The target is the pre-rRNA-processing protein TSR2 homolog from Strongyloidea, or possibly one domain of it. The site is a mostly helical surface where aromatic and aliphatic side chains lie among glutamates and a lysine. The binder is a nanobody. All structures here are computed, and every statement about binding is a prediction from a modeled interface, not a measurement.

Target sequence: MASETVYPQEWKQVVDRVIVSWSGYQLGVDFSSGGPETLAKDEWFKEVVAEYIFTARGLKAEDLEDWLNNVLYTEFNLILEDDSVYPTAVFFLEALGYV

Starting nanobody: QVQLVESGGGLVQAGGSLRLSCAASGFDPRFARFHWYRQAPGKEREWVAAIQGYVGSTHYADSVKGRFTISRDNAKNTVYLQMNSLKPEDTAVYYCNVEDYLPPDSDRNYWGQGTQVTVSS

Folding the sequences together gives this model.
């Protein structure tokens, strides 16, 4: 899996830190919102986020917000109502620019 | 290009079993979610089961829970639906569906052509 990634390790580290700092998301993980395999899905979420953002062309914050909401709902049964998804999407895209 | 091909449908008596297959290609299964849906004549398409492509977590509609089992073989990129204790109410066209989290375009969902399952009493 790691040998197939197209992104640098520094990008993965940024993604991990942003997600770990994302309080609304982390609360969902703490309450096992993704079911019995929530922790495995958390590791998967970091991988799919890193891959998608790095490889997508012309990705805008609104598009990333929609994508994040879809993954959170489908896999974690989680709808964040704290207005954090859009700012987090903006932060990911800004952080990508420094990698 | 994503391709999904279902097989294994047929005619079976009530109480019998069938195993459906969905041969998949054209996407990274680690970043996908697989579903089976079914559609009986005159009814809306209904969701049956799902499996997460990386973690392998499974989910089922109440109407099939305990009778149907979804599984996958990563080496063959194939998803299965084992259907046991079949009832006439299970008669439908069964569709494989993939939700692709890394779409090259805006399309996130891909559908197979379906396979007919007919359960006689």
């Amino acid at each position: 899996m790691a040998s197939e990634t197209v992104y640098p390790q520094e990008w993965k580290q940024v993604v991990d830190r942003v997600i770990v700092s994302w309080s609304g998301y982390q609360l969902g993980v703490d309450f096992s919102s993704g079911g019995p395999e929530t922790l495995a899905k958390d590791e998967w979420f970091k991988e799919v986020v890193a891959e998608y953002i790095f490889t997508a062309r012309g990705l805008k914050a609104e598009d990333l917000e929609d994508w994040l909401n879809n993954v959170l709902y489908t896999e974690f049964n989680l709808i964040l109502e704290d207005d954090s998804v859009y700012p987090t999407a903006v932060f990911f895209l800004e952080a990508l620019g420094y990698v | 290009q994503v391709q999904l091909v279902e097989s294994g449908g047929g005619l079976v008596q009530a109480g019998g079993s069938l195993r459906l297959s969905c041969a998949a290609s054209g996407f990274d299964p680690r970043f996908a979610r697989f579903h089976w849906y079914r559609q009986a004549p005159g009814k809306e398409r209904e969701w049956v089961a799902a499996i997460q492509g990386y973690v392998g977590s499974t989910h089922y509609a109440d109407s099939v829970k305990g009778r149907f089992t979804i599984s996958r073989d990563n080496a063959k990129n194939t998803v299965y639906l084992q259907m046991n204790s079949l009832k006439p109410e299970d008669t439908a066209v069964y569709y494989c569906n993939v939700e692709d989290y890394l779409p090259p375009d805006s399309d996130r969902n891909y559908w197979g052509q379906g396979t007919q399952v007919t359960v006689s009493s």

Numbering is sequential along each chain and follows no antibody scheme. In the starting model, binder R30 reaches target E4 and W44, binder F31 rests on target E47, V48 and E51, and binder R33 pairs with target E75. CDR2 meets target E37, A40, K41, W44 and E75. In CDR3, Y101 lies against target W44, V71 and E75, L102 against target E51 and Y52, and R108 against target W67. Each round mutates the reference, the best design so far, which at first is the starting nanobody.

Round 1 combines F31Y in CDR1 with Q52N in CDR2, and predicted binding is greatly reduced. The tyrosine keeps the phenylalanine's contacts with target V48 and E51 but loses E47. The shorter amide at binder 52 stays against target E75 and adds a hydrogen bond to it, while binder V55 gains target W44. These modest shifts do not explain so large a drop, and neither mutation is kept.

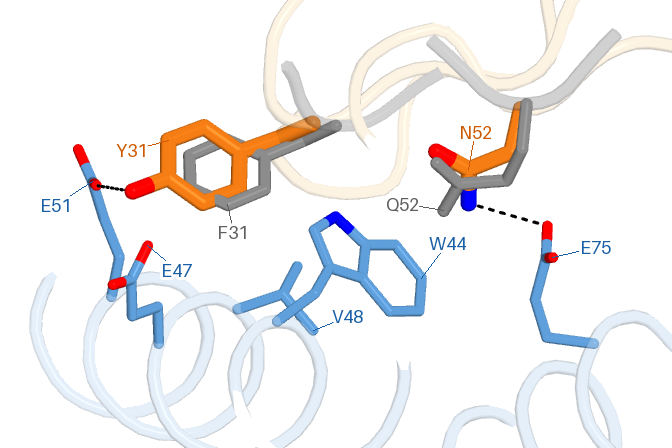
F31Y and Q52N, with old side chains in gray, new ones in orange, and target W44, E47, V48, E51 and E75 in blue. Here and below, any dashes link polar atoms that lie close in one sampled model; the text follows the consensus of the predictions, so the two can differ.

Round 2 pairs F31Y with Y101H in CDR3. Predicted binding is sharply reduced. In the reference, binder Y101 covers target W44 and V71 and hydrogen-bonds to target E75; the variant cannot be placed reliably. A smaller, more polar histidine may fill that space poorly, but F31Y could be responsible too. The reference stands.

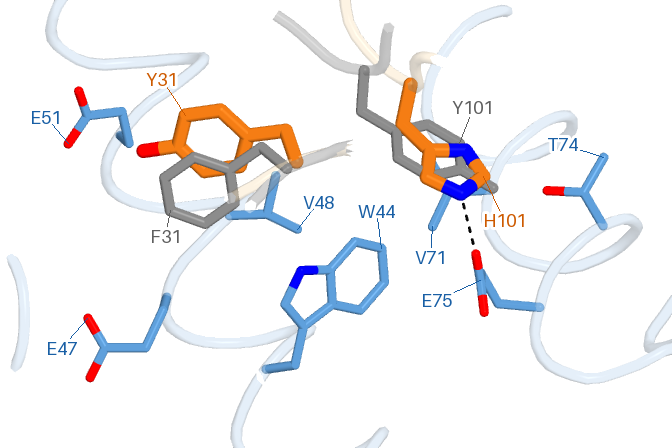
Y101H and F31Y among target W44, E47, V48, E51, V71 and E75.

In round 3, CDR2 takes Q52D and S57V, and predicted binding is reduced by a wide margin. Binder Q52 originally touches target E75, and binder S57 touches target E37. The new complex is too uncertain to read. Repulsion between aspartate and target E75 is plausible, though it cannot be separated from the effect of the valine. Both mutations are dropped.

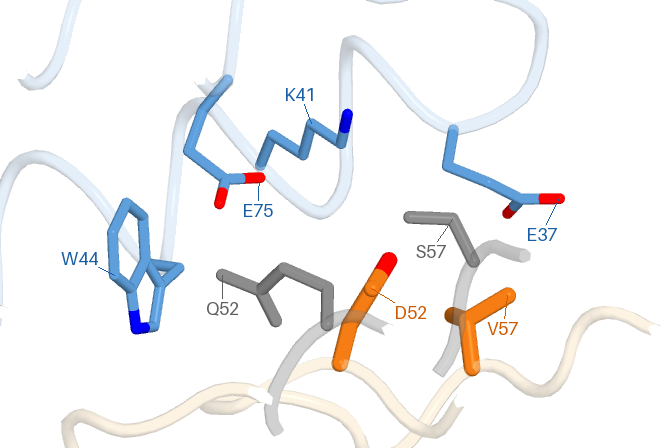
Q52D and S57V with target E37, K41, W44 and E75.

Round 4 tries R33S in CDR1 alongside S57V. The result is strongly reduced predicted binding, and the pair is set aside. No dependable pose emerges. Serine has neither the length nor the charge to reproduce the salt bridge from binder R33 to target E75, which is a likely cost, although S57V may contribute.

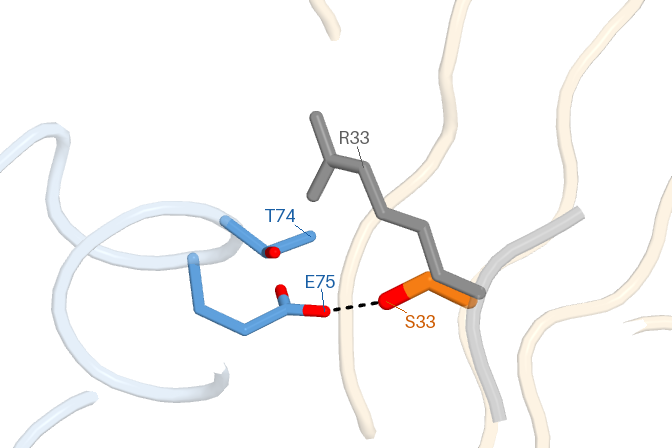
R33S beside target T74 and E75.

Round 5 makes the single CDR1 mutation R30K, leaving predicted binding essentially unchanged. The backbone hydrogen bond to target W44 persists, while the salt bridge moves from target E4 to E47. One acidic partner appears to serve about as well as the other for a flexible, positive side chain. The reference retains R30.

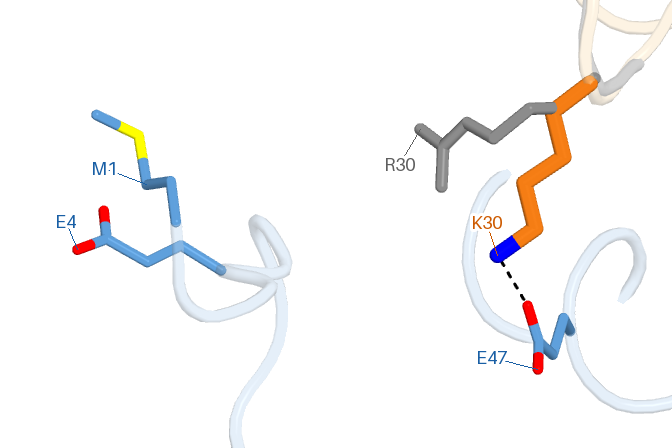
R30K with target M1, E4 and E47.

Round 6 introduces R30V and R33Y, and predicted binding is heavily reduced. The original arginines form salt bridges with target E4 and E75, respectively, and the variant has no trustworthy placement. Stripping positive charge from CDR1 probably suits this acidic surface poorly, but the share of each mutation is unknown. Neither goes forward.

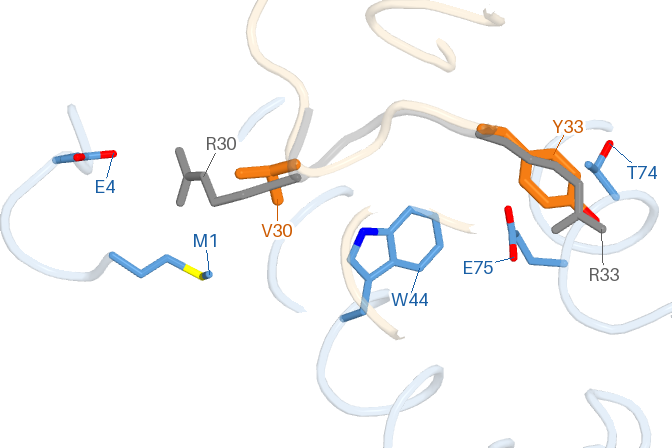
R33Y and R30V laid onto the reference pose, with target M1, E4, W44, T74 and E75.

With R33F alone in round 7's place of origin still the starting design, the next variant in order is Q52N plus the CDR3 mutation R108Y: this pair, and only this pair, makes up round 7, and predicted binding is reduced. Binder N52 exchanges packing against target E75 for a hydrogen bond, and Y108 lies on target W67 as the arginine did. The contacts offer no clear cause, and the reference is retained.

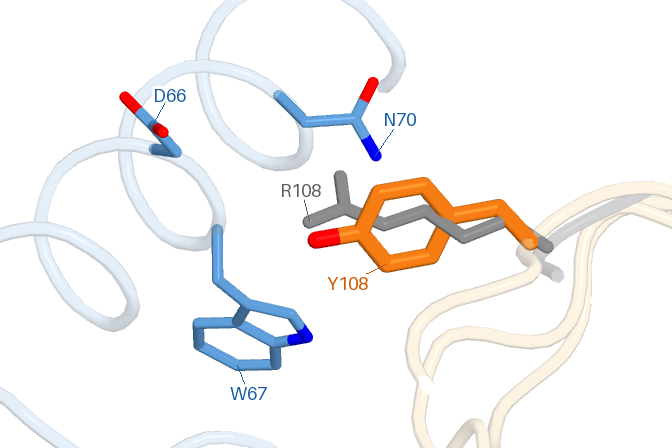
R108Y near target D66, W67 and N70.

Round 8 tests R33F alone. Predicted binding is greatly reduced, and the model finds no convincing arrangement for the complex. Phenylalanine offers bulk but cannot pair with target E75. This isolates binder position 33 and suggests that its salt bridge is worth more than any relief from the like charge of nearby target K41. R33 stays.

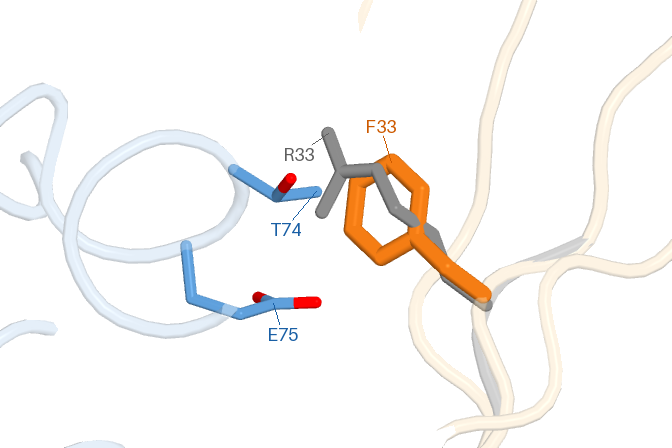
R33F overlaid on the reference pose beside target T74 and E75.

Round 9 puts V55R into CDR2, and predicted binding is severely reduced. The valine fits against target E37, A40 and K41, whereas the arginine variant yields no reliable contacts. A long cationic side chain may crowd this spot and repel target K41, despite the acidic residues around it. The mutation is discarded.

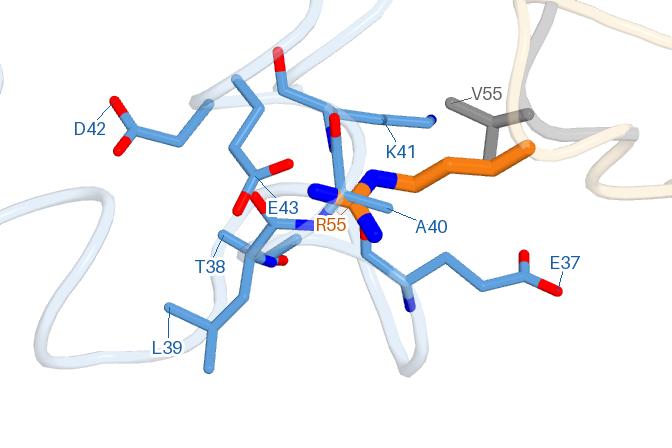
V55R laid onto the reference pose, with the target stretch from E37 to E43.

Round 10 brings S57D in CDR2 together with E99T in CDR3. Predicted binding is improved, and this variant becomes the reference. Binder D57 keeps the serine's contact with target E37 and adds a salt bridge to target K41, though it also sits near the like charge of target E75. Binder E99 only grazes target N70 and T74, and T99 has no persistent partner. Binder V55 also gains target W44. The new charge pair is the likeliest explanation, but this round alone cannot assign the credit.

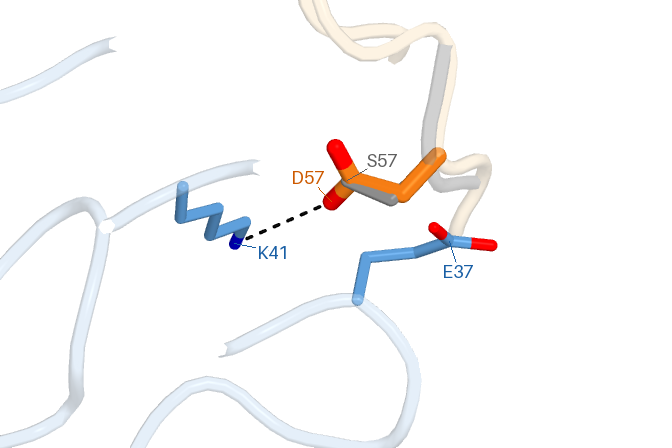
S57D with target E37 and K41.

Round 11 changes CDR1 with F31L and R33M, giving sharply reduced predicted binding. In the reference, binder F31 spreads across target M1, W44, E47, V48 and E51. The variant's position is unresolved. Leucine lacks the broad ring, and methionine cannot form the salt bridge to target E75. Either loss could matter, the latter in keeping with round 8, and both original residues remain.

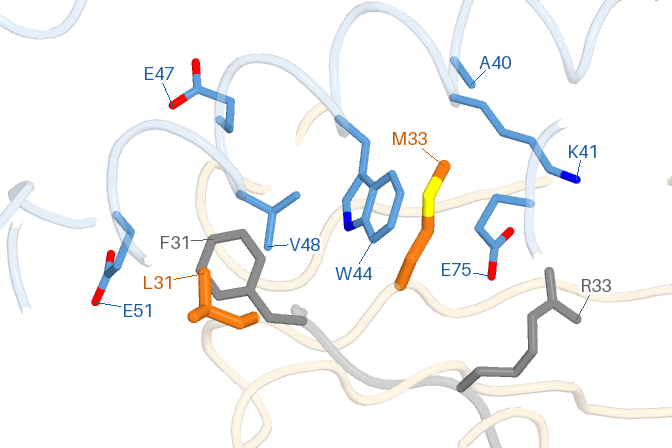
F31L and R33M with target K41, W44, E47, V48, E51 and E75.

Round 12 makes P104R in CDR3, and predicted binding is improved. Neither proline nor arginine holds a lasting contact with the target, but neighboring binder P103 now settles against target Y52. The benefit may be indirect, through loop shape or added positive charge near an acidic target; the contacts do not decide this. P104R joins S57D and E99T in the reference.

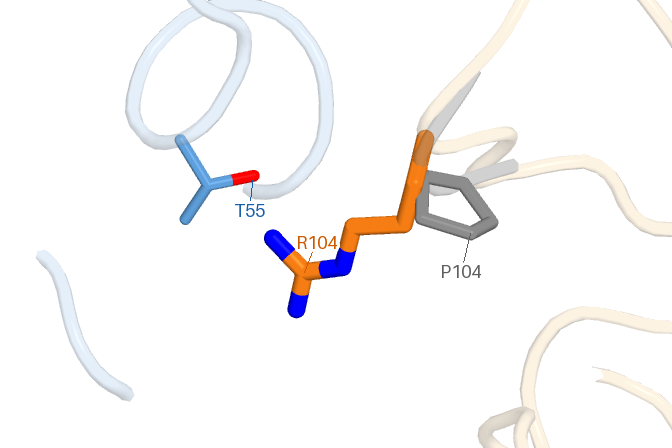
P104R shown with target T55.

Round 13 applies the reversion T99E. Predicted binding is about the same. The threonine just brushes target N70, while the glutamate hydrogen-bonds to target N70 and T74, perhaps gaining no more than it pays to shed water. Since binder position 99 makes little difference here, S57D probably accounts for the gain in round 10. The reference keeps T99.

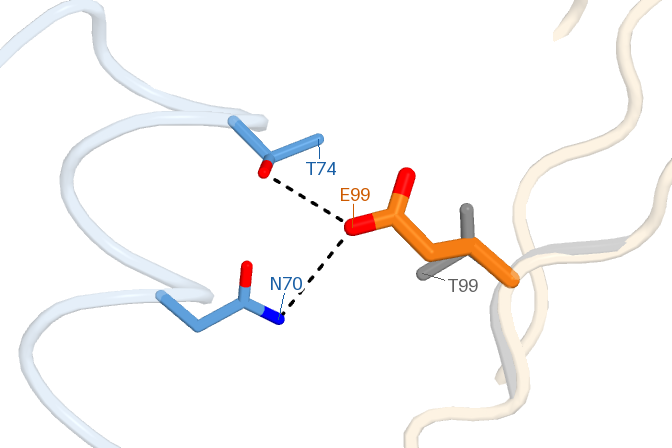
T99E next to target N70 and T74.

In round 14, CDR3 receives P103S and R104S, and predicted binding is improved. Binder position 103 goes from resting on target Y52 to scarcely meeting it, and position 104 still lacks a stable partner. Elsewhere, binder R108 gains a hydrogen bond to target Y52, and binder R33 gains contact with target T74. A more flexible loop may let these residues settle better. Arginine at 104 is evidently dispensable in this setting, so removing proline could be the link with round 12. Both serines enter the reference.

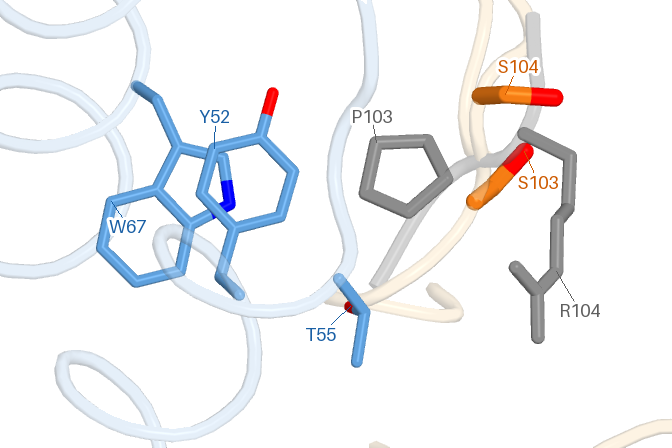
P103S and R104S with target Y52, T55 and W67.

Round 15 combines V55I and Y101F. Predicted binding is reduced, so the reference holds. Binder I55 retains target A40, K41 and W44 but loses E37. Binder F101 preserves the ring packing and the backbone hydrogen bond to target W67, yet has no hydroxyl to offer target E75. Binder R33 also slips off target T74, and binder Q52 off target E75. The missing hydroxyl is a reasonable suspect, as is the extra bulk at 55.

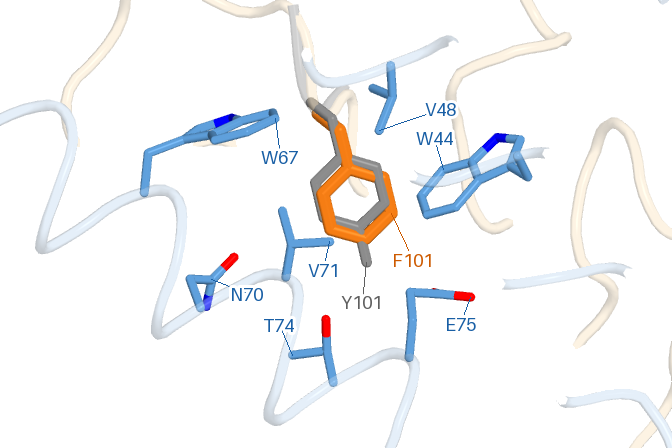
Y101F among target W44, V48, W67, V71 and E75.

Round 16 places Q52K and V55G in CDR2, and predicted binding is greatly reduced. Binder K52 remains on target E75 and hydrogen-bonds to its backbone, but gives up the glutamine's contact with target W44. Glycine loses all of the valine's packing on target E37, A40, K41 and W44. Neighbors shift too: new hydrogen bonds form around target T74 and E75, while binder F31 trades target E51 for W44. The polar gains apparently fail to repay the lost packing, and neither mutation is adopted.

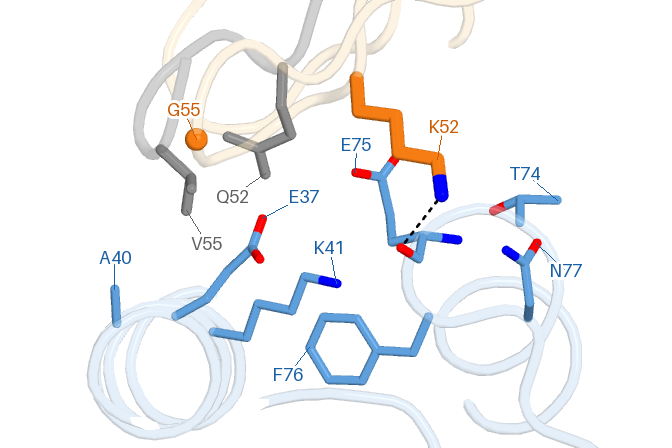
Q52K and V55G with target E37, A40, K41, T74 and E75.

Round 17 tests Y54L in CDR2, with no appreciable change in predicted binding. Leucine keeps the tyrosine's contact with target W44 and lets go of target M1. A nonpolar contact with the tryptophan seems sufficient here, with or without a ring. Y54 remains in the reference.

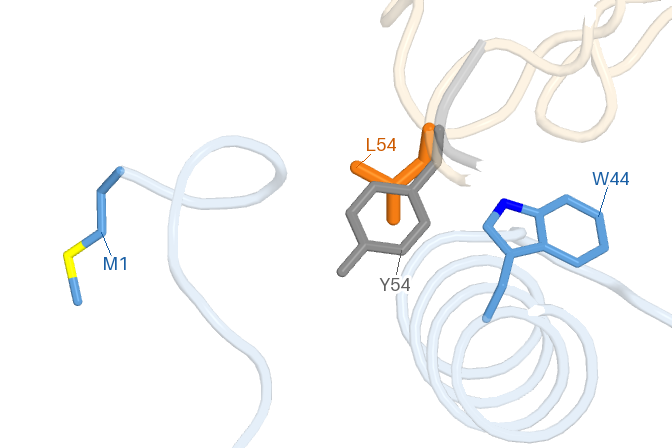
Y54L beside target M1 and W44.

The best design overall is the round 14 variant, which carries S57D, E99T, P103S and P104S relative to the start. Its predicted binding is greatly improved over the starting nanobody, and its interface is modeled with confidence.

Final nanobody: QVQLVESGGGLVQAGGSLRLSCAASGFDPRFARFHWYRQAPGKEREWVAAIQGYVGDTHYADSVKGRFTISRDNAKNTVYLQMNSLKPEDTAVYYCNVTDYLSSDSDRNYWGQGTQVTVSS

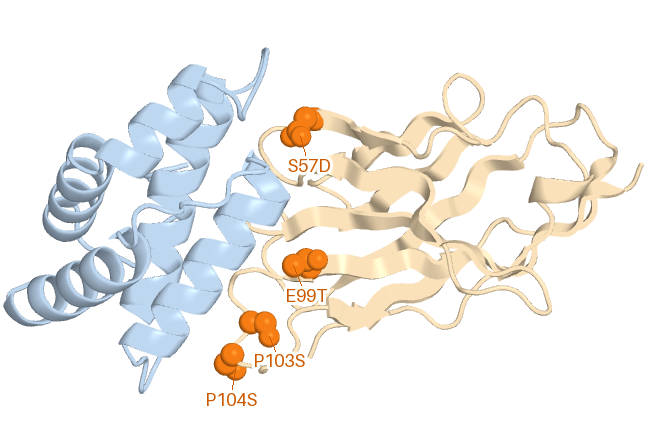
The whole final complex, with the target in pale blue, the binder in pale orange and side chains that differ from the start as orange spheres.

The predictions favor a binder that covers the nonpolar surface around target W44, V48 and V71 and matches the surrounding charges locally. The clearest requirements are arginine at binder 33, paired with target E75, and a compact nonpolar residue such as valine at binder 55, against target A40 and K41. Aspartate at binder 57 appears to suit target K41. Binder F31, Y101 and Q52 are best retained for their ring packing and polar contacts, although their replacements all come paired with other mutations. Binder R108 meets target Y52 and W67, and the untested binder L102 covers target E51 and Y52.

In CDR3, the models prefer serines to prolines at 103 and 104. They tolerate lysine at binder 30, leucine at 54, and either glutamate or threonine at 99. They disfavor neutral replacements for binder R33 and arginine at 55, and, less conclusively, glycine at 55 or a charge at 52. An added hydrogen bond is no guarantee of better predicted binding on this surface, especially when existing packing is lost along the way.